A binder for this site had to cover greasy side chains, including methionine, leucine, valine and tryptophan, while accommodating the charges and exposed backbone groups among them. The site, spread over helices, loops and a strand, belonged to an E2F/DP family winged-helix DNA-binding domain-containing protein from Otomorpha. The binder was a nanobody of 113 residues, numbered sequentially along the chain rather than by an antibody scheme.

Target sequence: THTHTTEPHFAWHYRCDVSLWKLTKRFMELFCMAPDGILDLKEATQKLGTHKRRVYDITNVLFGIDVIQKESANKIKWS

Starting nanobody: QVQLQESGGGLVQPGGSLRLSCAASGTSISSNAMGWYRQAPGKERELVASIIRGLPPLYAESVEGRFTISRDNVKNTLYLQMNSLKPEDTAMYYCRDPTHVSWGQGTQVTVSS

Every structure and binding outcome here was predicted, and nothing was measured. Each design was built on, and compared with, the best one so far, called the current lead. Mutations always refer to the binder, and target residues are identified as such.

## Design 1: R53->M/R96->S

Both arginines formed hydrogen bonds to the target backbone, R53 of CDR2 at D66 and R96 of CDR3 at C32. With R53->M/R96->S engineered into the binder, the target was predicted to find it a far looser partner.

M53 only grazed target V67, and S96 had no lasting contact. Binder H100 picked up a bond to the backbone of target C32, apparently without compensating. Losing the arginine bonds was a plausible cause, though the two mutations were not separated.

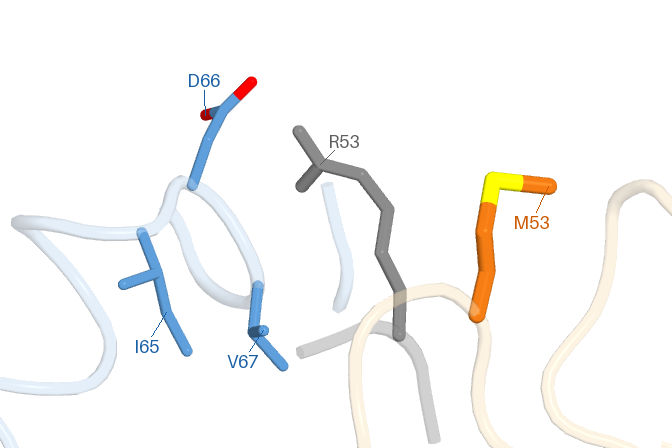
R53->M beside target I65, D66 and V67, with the old side chain in gray, the new one in orange and target residues in blue. Only one of the repeated predictions is pictured each time, with dashes for its possible hydrogen bonds; the text follows the consensus of the predictions, so the two can differ.

## Design 2: R96->K/P98->A

In CDR3, R96 bonded to the backbone of target C32, and P98 rested against target W78. For R96->K/P98->A, predicted binding persisted about unchanged relative to the current lead, still the starting nanobody.

K96 bonded to the backbone of target A34, while A98 scarcely reached the tryptophan. Binder N32 and T99 also lost contacts. Lysine, unlike serine, probably preserved what position 96 supplied: a donor long enough to reach the target backbone.

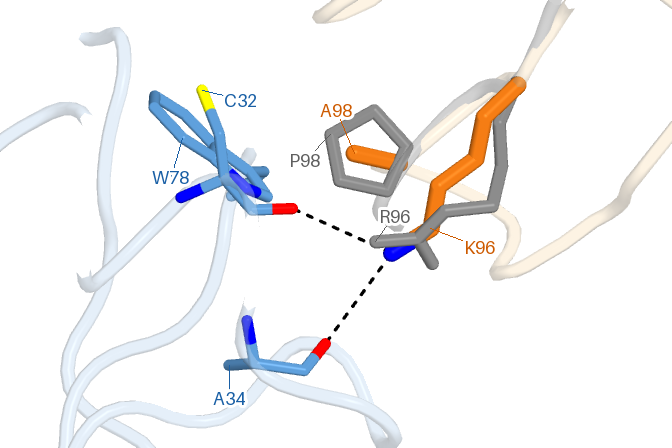
R96->K/P98->A near target C32, A34 and W78, with the old binder laid onto the new pose.

## Design 3: R53->L/P98->L/V101->G

R53 bonded to the backbone of target D66, P98 lay against target W78, and V101 of CDR3 brushed target P35 and D36. The three mutations roughly spared the modelled affinity, and none was carried forward.

L53 made only glancing contact with target V67 and G101 had no stable partner, but L98 covered target C32 and W78. The bond from R53 therefore seemed dispensable here, although the added packing at 98 may have masked a cost.

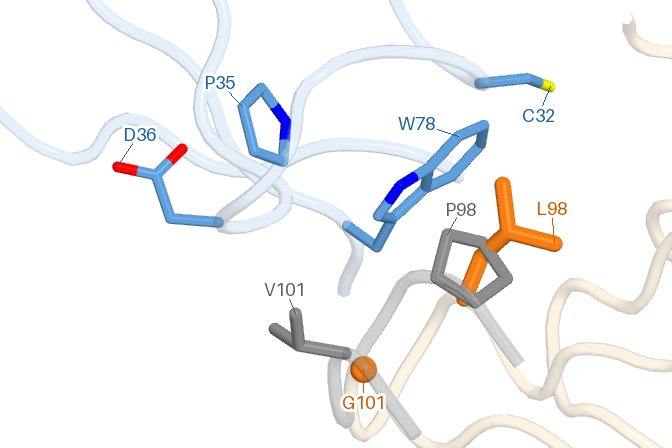
P98->L and V101->G with target C32, P35, D36 and W78.

## Design 4: L58->R

L58 of CDR2 sat against target W21 and M28. In the L58->R variant, the association with the target was predicted to be far weaker than in the current lead.

No reliable bound arrangement emerged, so new contacts could not be assigned. As a lone mutation, this one implicated position 58 directly. A charged group is costly to strip of water, and the nonpolar neighbors probably offered little in return.

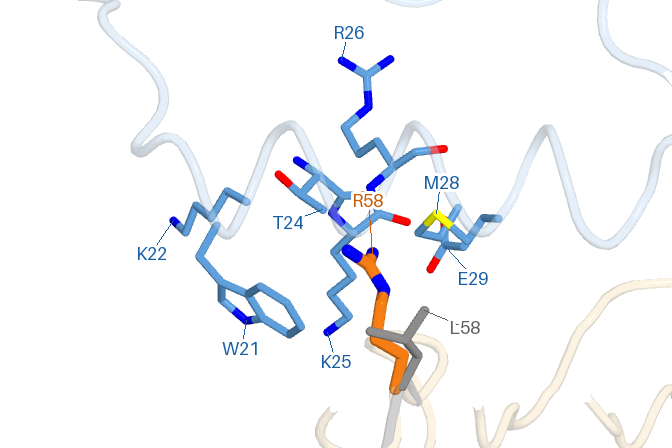
L58->R laid onto the earlier design's pose, near target W21, K25, M28 and E29.

## Design 5: L58->K/Y59->F

L58 contacted target W21 and M28, and its CDR2 neighbor Y59 used its backbone to hydrogen-bond with target K25. Given L58->K/Y59->F, the binder was expected to be a much looser partner for the target.

Its placement was again uncertain. Phenylalanine keeps the backbone groups of tyrosine, so suspicion fell on the positive charge at 58, in line with the arginine result.

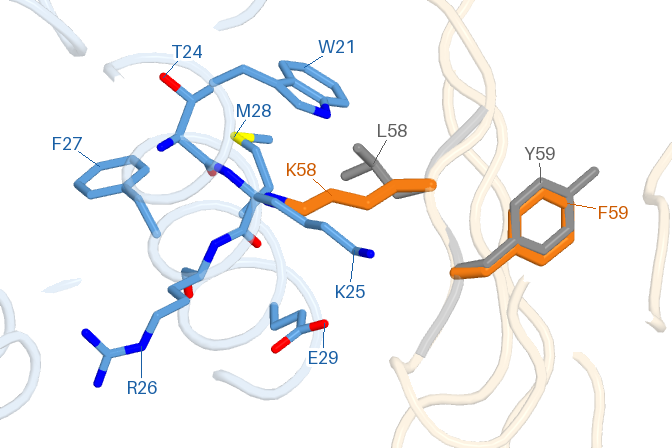
L58->K/Y59->F laid onto the earlier design's pose, near target W21, K25, M28 and E29.

## Design 6: N32->D/L55->G

N32 of CDR1 bonded to the backbone of target S79, and L55 of CDR2 leaned on target M28 and I65. For N32->D/L55->G, computed binding deteriorated sharply relative to the current lead.

The complex was too uncertain to interpret. Aspartate cannot donate a side-chain hydrogen bond as asparagine does, and glycine removes a hydrophobic side chain while loosening the loop. Either change could have been responsible.

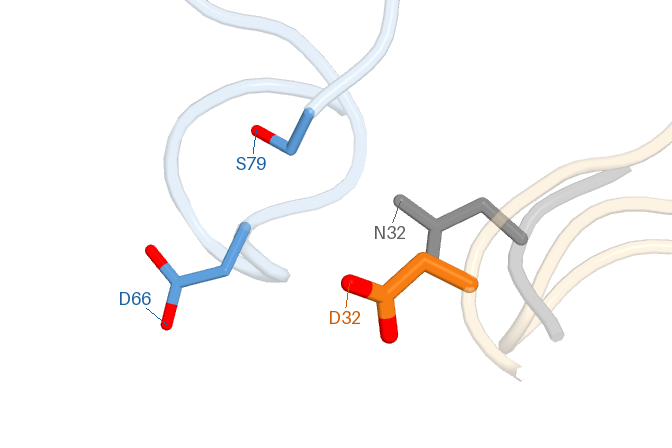
N32->D beside target D66 and S79.

## Design 7: Y59->T

Y59 engaged target K25 through its own backbone. The Y59->T mutation left predicted affinity about where it was, and the current lead was retained.

T59 made the same hydrogen bond. A contact made by the main chain can survive a considerable change of side chain, which likely explained the tolerance and added to the suspicion of K58 in design 5.

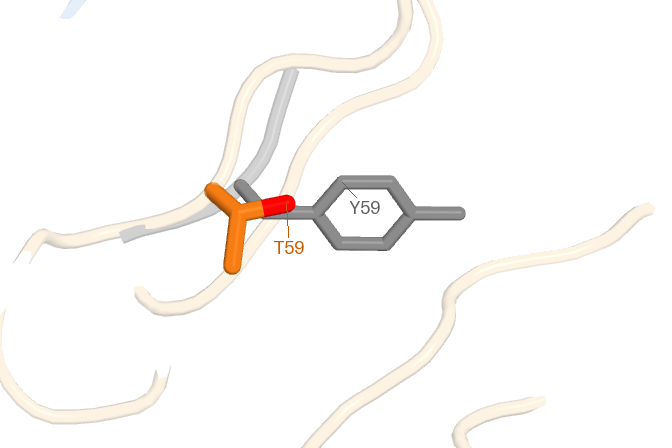
Y59->T, with no target residue close enough to be drawn.

## Design 8: N32->F/P98->G

N32 bonded to the backbone of target S79, and P98 pressed against target W78. In the N32->F/P98->G variant, the modelled hold on the target was far weaker than in the current lead.

F32 traded the hydrogen bond for packing against target V67 and S79, while G98 only skimmed target G37 and W78. Designs 2 and 3 had lost that bond without a net penalty, so bulk at 32 or extra flexibility at 98 seemed a likelier cause.

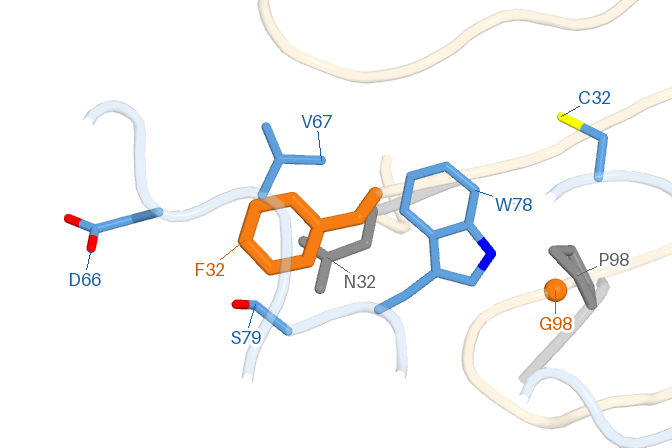
N32->F/P98->G with target C32, D66, V67, W78 and S79.

## Design 9: A33->V/L58->F

A33 of CDR1 touched target W78, and L58 touched target W21 and M28. With A33->V/L58->F built in, the target was predicted to find the binder a tighter partner. This design became the current lead.

V33 stayed on target W78, F58 spread across target W21, T24, K25 and M28, and binder R53 added packing against target V67. A broad, uncharged ring plausibly suited this surface, though the valine may have shared the credit.

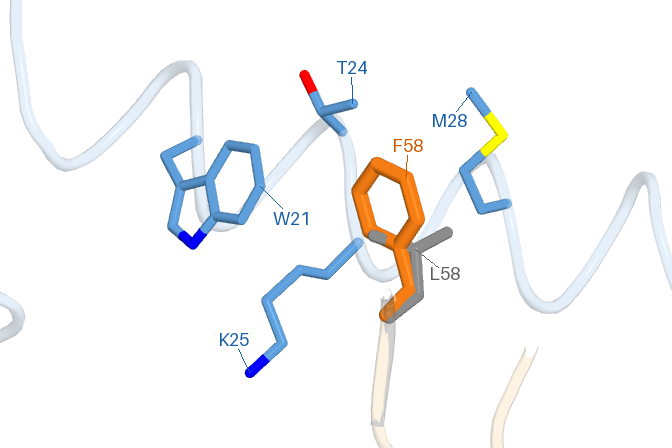
L58->F against target W21, T24, K25 and M28, with the old binder laid onto the new pose.

## Design 10: N32->W/P56->M/T99->Y

In the current lead, N32 contacted target V67 and the backbone of target S79, P56 of CDR2 had no consistent partner, and T99 of CDR3 lay on target W78. With all three replaced, predicted binding deteriorated severely.

There was no trustworthy pose to explain the loss. Three larger side chains may have crowded the interface. Every design that altered N32 had now fared badly, though always alongside other mutations.

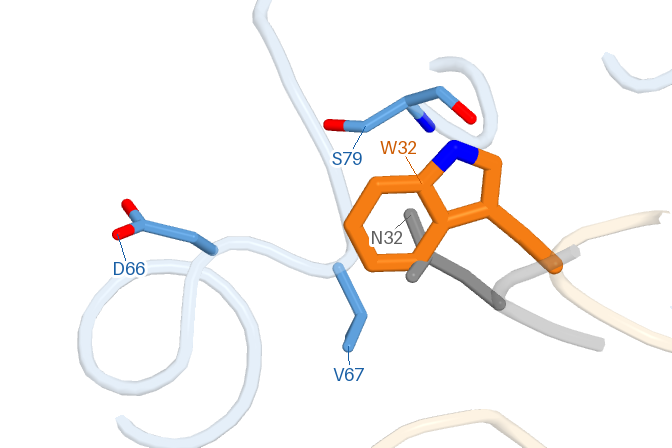
N32->W near target D66, V67 and S79.

## Design 11: S50->Y/F58->L/T99->S

S50 of CDR2 grazed target C32, F58 covered target W21, T24, K25 and M28, and T99 met target W78. The S50->Y/F58->L/T99->S mutations compromised the computed affinity.

Y50 gained packing against target M28 and C32, but L58 kept only target W21, and S99 made just faint contacts. Binder L47 lost target M33, and binder P98 lost a backbone hydrogen bond with target G37. The smaller footprint at 58 probably contributed.

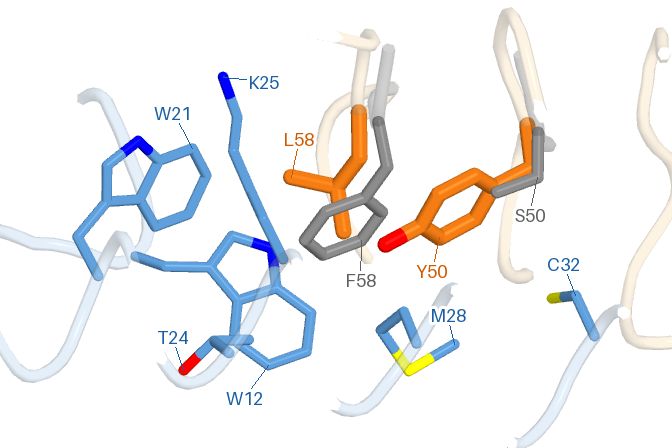
F58->L and S50->Y with target W21, T24, K25, M28 and C32.

## Design 12: I52->F

I52 of CDR2 nestled among target M28, V67 and W78. In the I52->F variant, the interaction was predicted to be weaker than in the current lead.

F52 kept target M28 and W78 but exchanged target V67 for C32. The side chain remained hydrophobic, so the likely problem was shape: a rigid, flat ring may have fitted this space less well than an aliphatic chain.

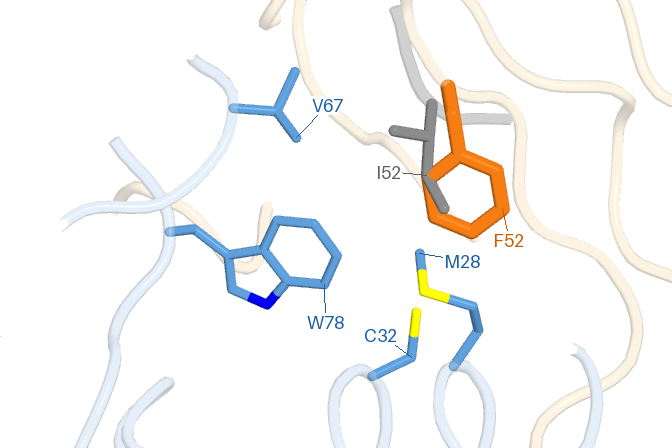
I52->F among target M28, C32, V67 and W78.

## Design 13: L55->F

In the current lead, L55 packed only against target I65. With L55->F introduced, the target was expected to find the binder a tighter partner, and this design became the current lead.

F55 reached target W12, M28 and L62. The gain belonged to this single mutation, presumably because the ring covered more nonpolar surface. Phenylalanine thus had opposite effects at two positions in the same loop.

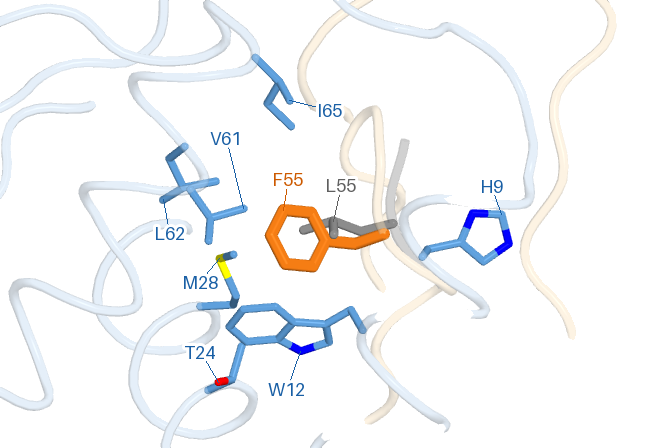
L55->F with target W12, M28, V61, L62 and I65.

## Design 14: F58->L/V101->I

F58 lay across target W21, T24, K25 and M28, while V101 hardly reached target D36. For F58->L/V101->I, modelled binding deteriorated relative to the current lead.

L58 lost target T24 and I101 found no stable contact, although binder F55 gained target W21. Both designs that restored leucine at 58 had lost ground, which supported a preference for a ring there, though neither isolated the change.

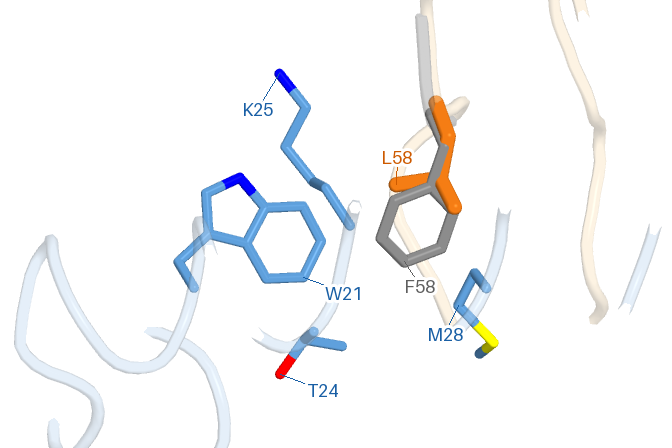
F58->L against target W21, T24, K25 and M28.

## Design 15: F58->W/P98->N/T99->V

F58 covered target W21, T24, K25 and M28. P98 touched target C32 and W78 and shared a backbone hydrogen bond with target G37, while T99 touched target W78. The F58->W/P98->N/T99->V mutations boosted predicted affinity, and all three joined V33 and F55 in the current lead.

W58 packed against target K25 and E29 and bonded to the backbone of that lysine, which an indole NH can do and a phenyl ring cannot. N98 made only light contacts, and V99 met target S79. Elsewhere, binder Y59 and R96 regained bonds to target K25 and C32, respectively, F55 exchanged target W12 for I65, and binder N32 lost its contacts. Tryptophan was an attractive explanation, but its share of the gain could not be separated.

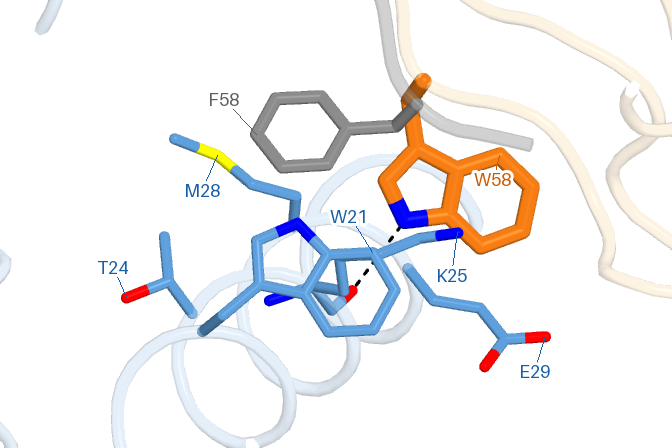
F58->W with target W21, T24, K25, M28 and E29.

## Design 16: R53->N/V101->Y

R53 bonded to the backbone of target D66 and lay against target V67, and V101 now rested on target D36. In the R53->N/V101->Y variant, the computed attachment was weaker than in the current lead.

N53 merely brushed target I65 and V67, while Y101 contacted target D36 and G37. Asparagine may have been too short and polar to stand in for arginine. Since design 3 had tolerated losing R53, however, the bulky tyrosine could also have been at fault.

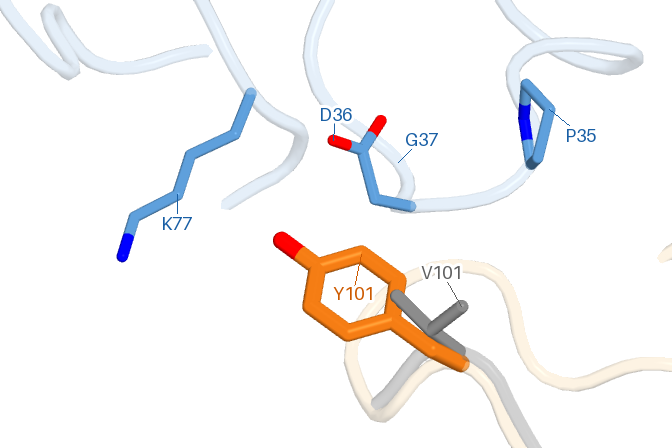
V101->Y near target P35, D36, G37 and K77.

## Design 17: I52->M/Y59->D

I52 touched target M28 and W78, and the backbone of Y59 bonded to target K25. With I52->M/Y59->D, the target was predicted to find the binder an essentially unchanged partner, and neither mutation was kept.

M52 added target L62 and V67, and D59 added a salt bridge to target K25, but binder F55 lost target M28. That loss may have offset the gains, and salt bridges often yield little once the cost of shedding water is paid.

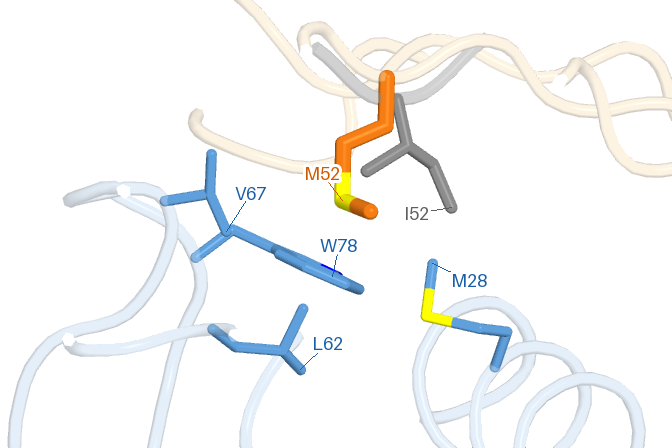
I52->M among target M28, L62, V67 and W78.

## Design 18: G54->A

G54 of CDR2 lay just within reach of target I65. For G54->A, predicted binding persisted about unchanged, and the current lead stood.

A54 touched the same residue just as lightly, suggesting that the added methyl group neither clashed nor buried much surface.

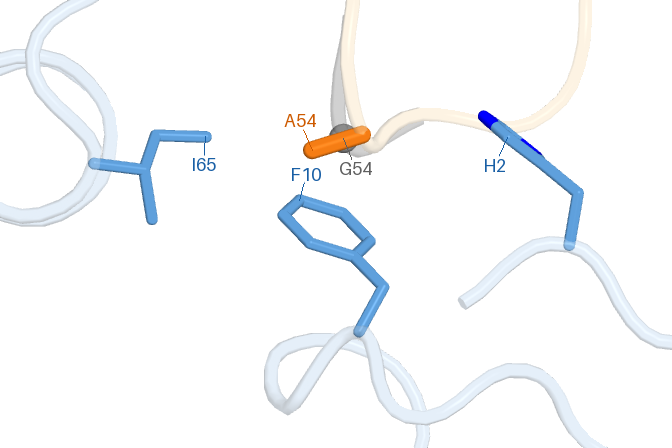
G54->A near target H2, F10 and I65, with the old binder laid onto the new pose.

## What the predictions favored

The best design overall was design 15, which carried A33->V/L55->F/L58->W/P98->N/T99->V relative to the start. It was predicted to bind far better than the starting nanobody, with a confidently modelled interface.

Final nanobody: QVQLQESGGGLVQPGGSLRLSCAASGTSISSNVMGWYRQAPGKERELVASIIRGFPPWYAESVEGRFTISRDNVKNTLYLQMNSLKPEDTAMYYCRDNVHVSWGQGTQVTVSS

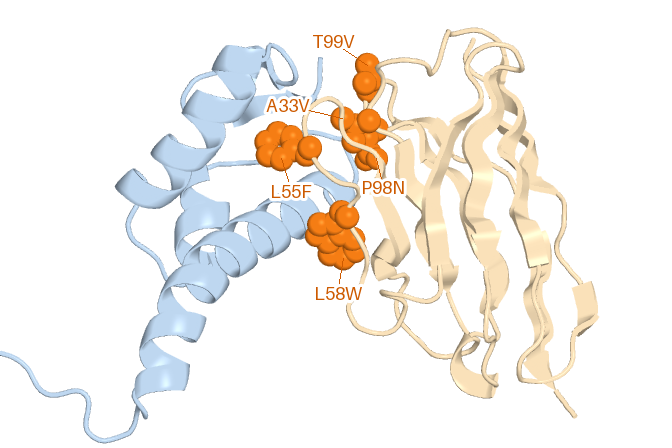
The whole final complex, with the target in pale blue, the binder in pale orange and the side chains that differ from the start as orange spheres.

The predictions favored aromatic rings at two CDR2 positions: phenylalanine at 55, against target M28, L62 and I65, and phenylalanine or tryptophan at 58, along the helix bearing target K25. Only the gain at 55 was shown by a single mutation. Around target W78, they favored nonaromatic hydrophobic side chains, such as binder V33 and I52.

Polar contacts surrounded this packing. A long donor at binder position 96 suited the backbone of target C32, A34 and P35, and binder R53 served the backbone of target D66. In the unmutated framework, Y37 and L47 covered target C32 and M33, and E64 paired with target K25. Binder position 59 worked through its backbone and tolerated different side chains, while 54 accepted alanine and 98 accepted several replacements in combination.

The predictions argued against positive charge at binder position 58 and phenylalanine at 52. Less certainly, because the mutations came in groups, they also disfavored replacing N32, shortening R96 to serine, and placing glycine at 55 or 98.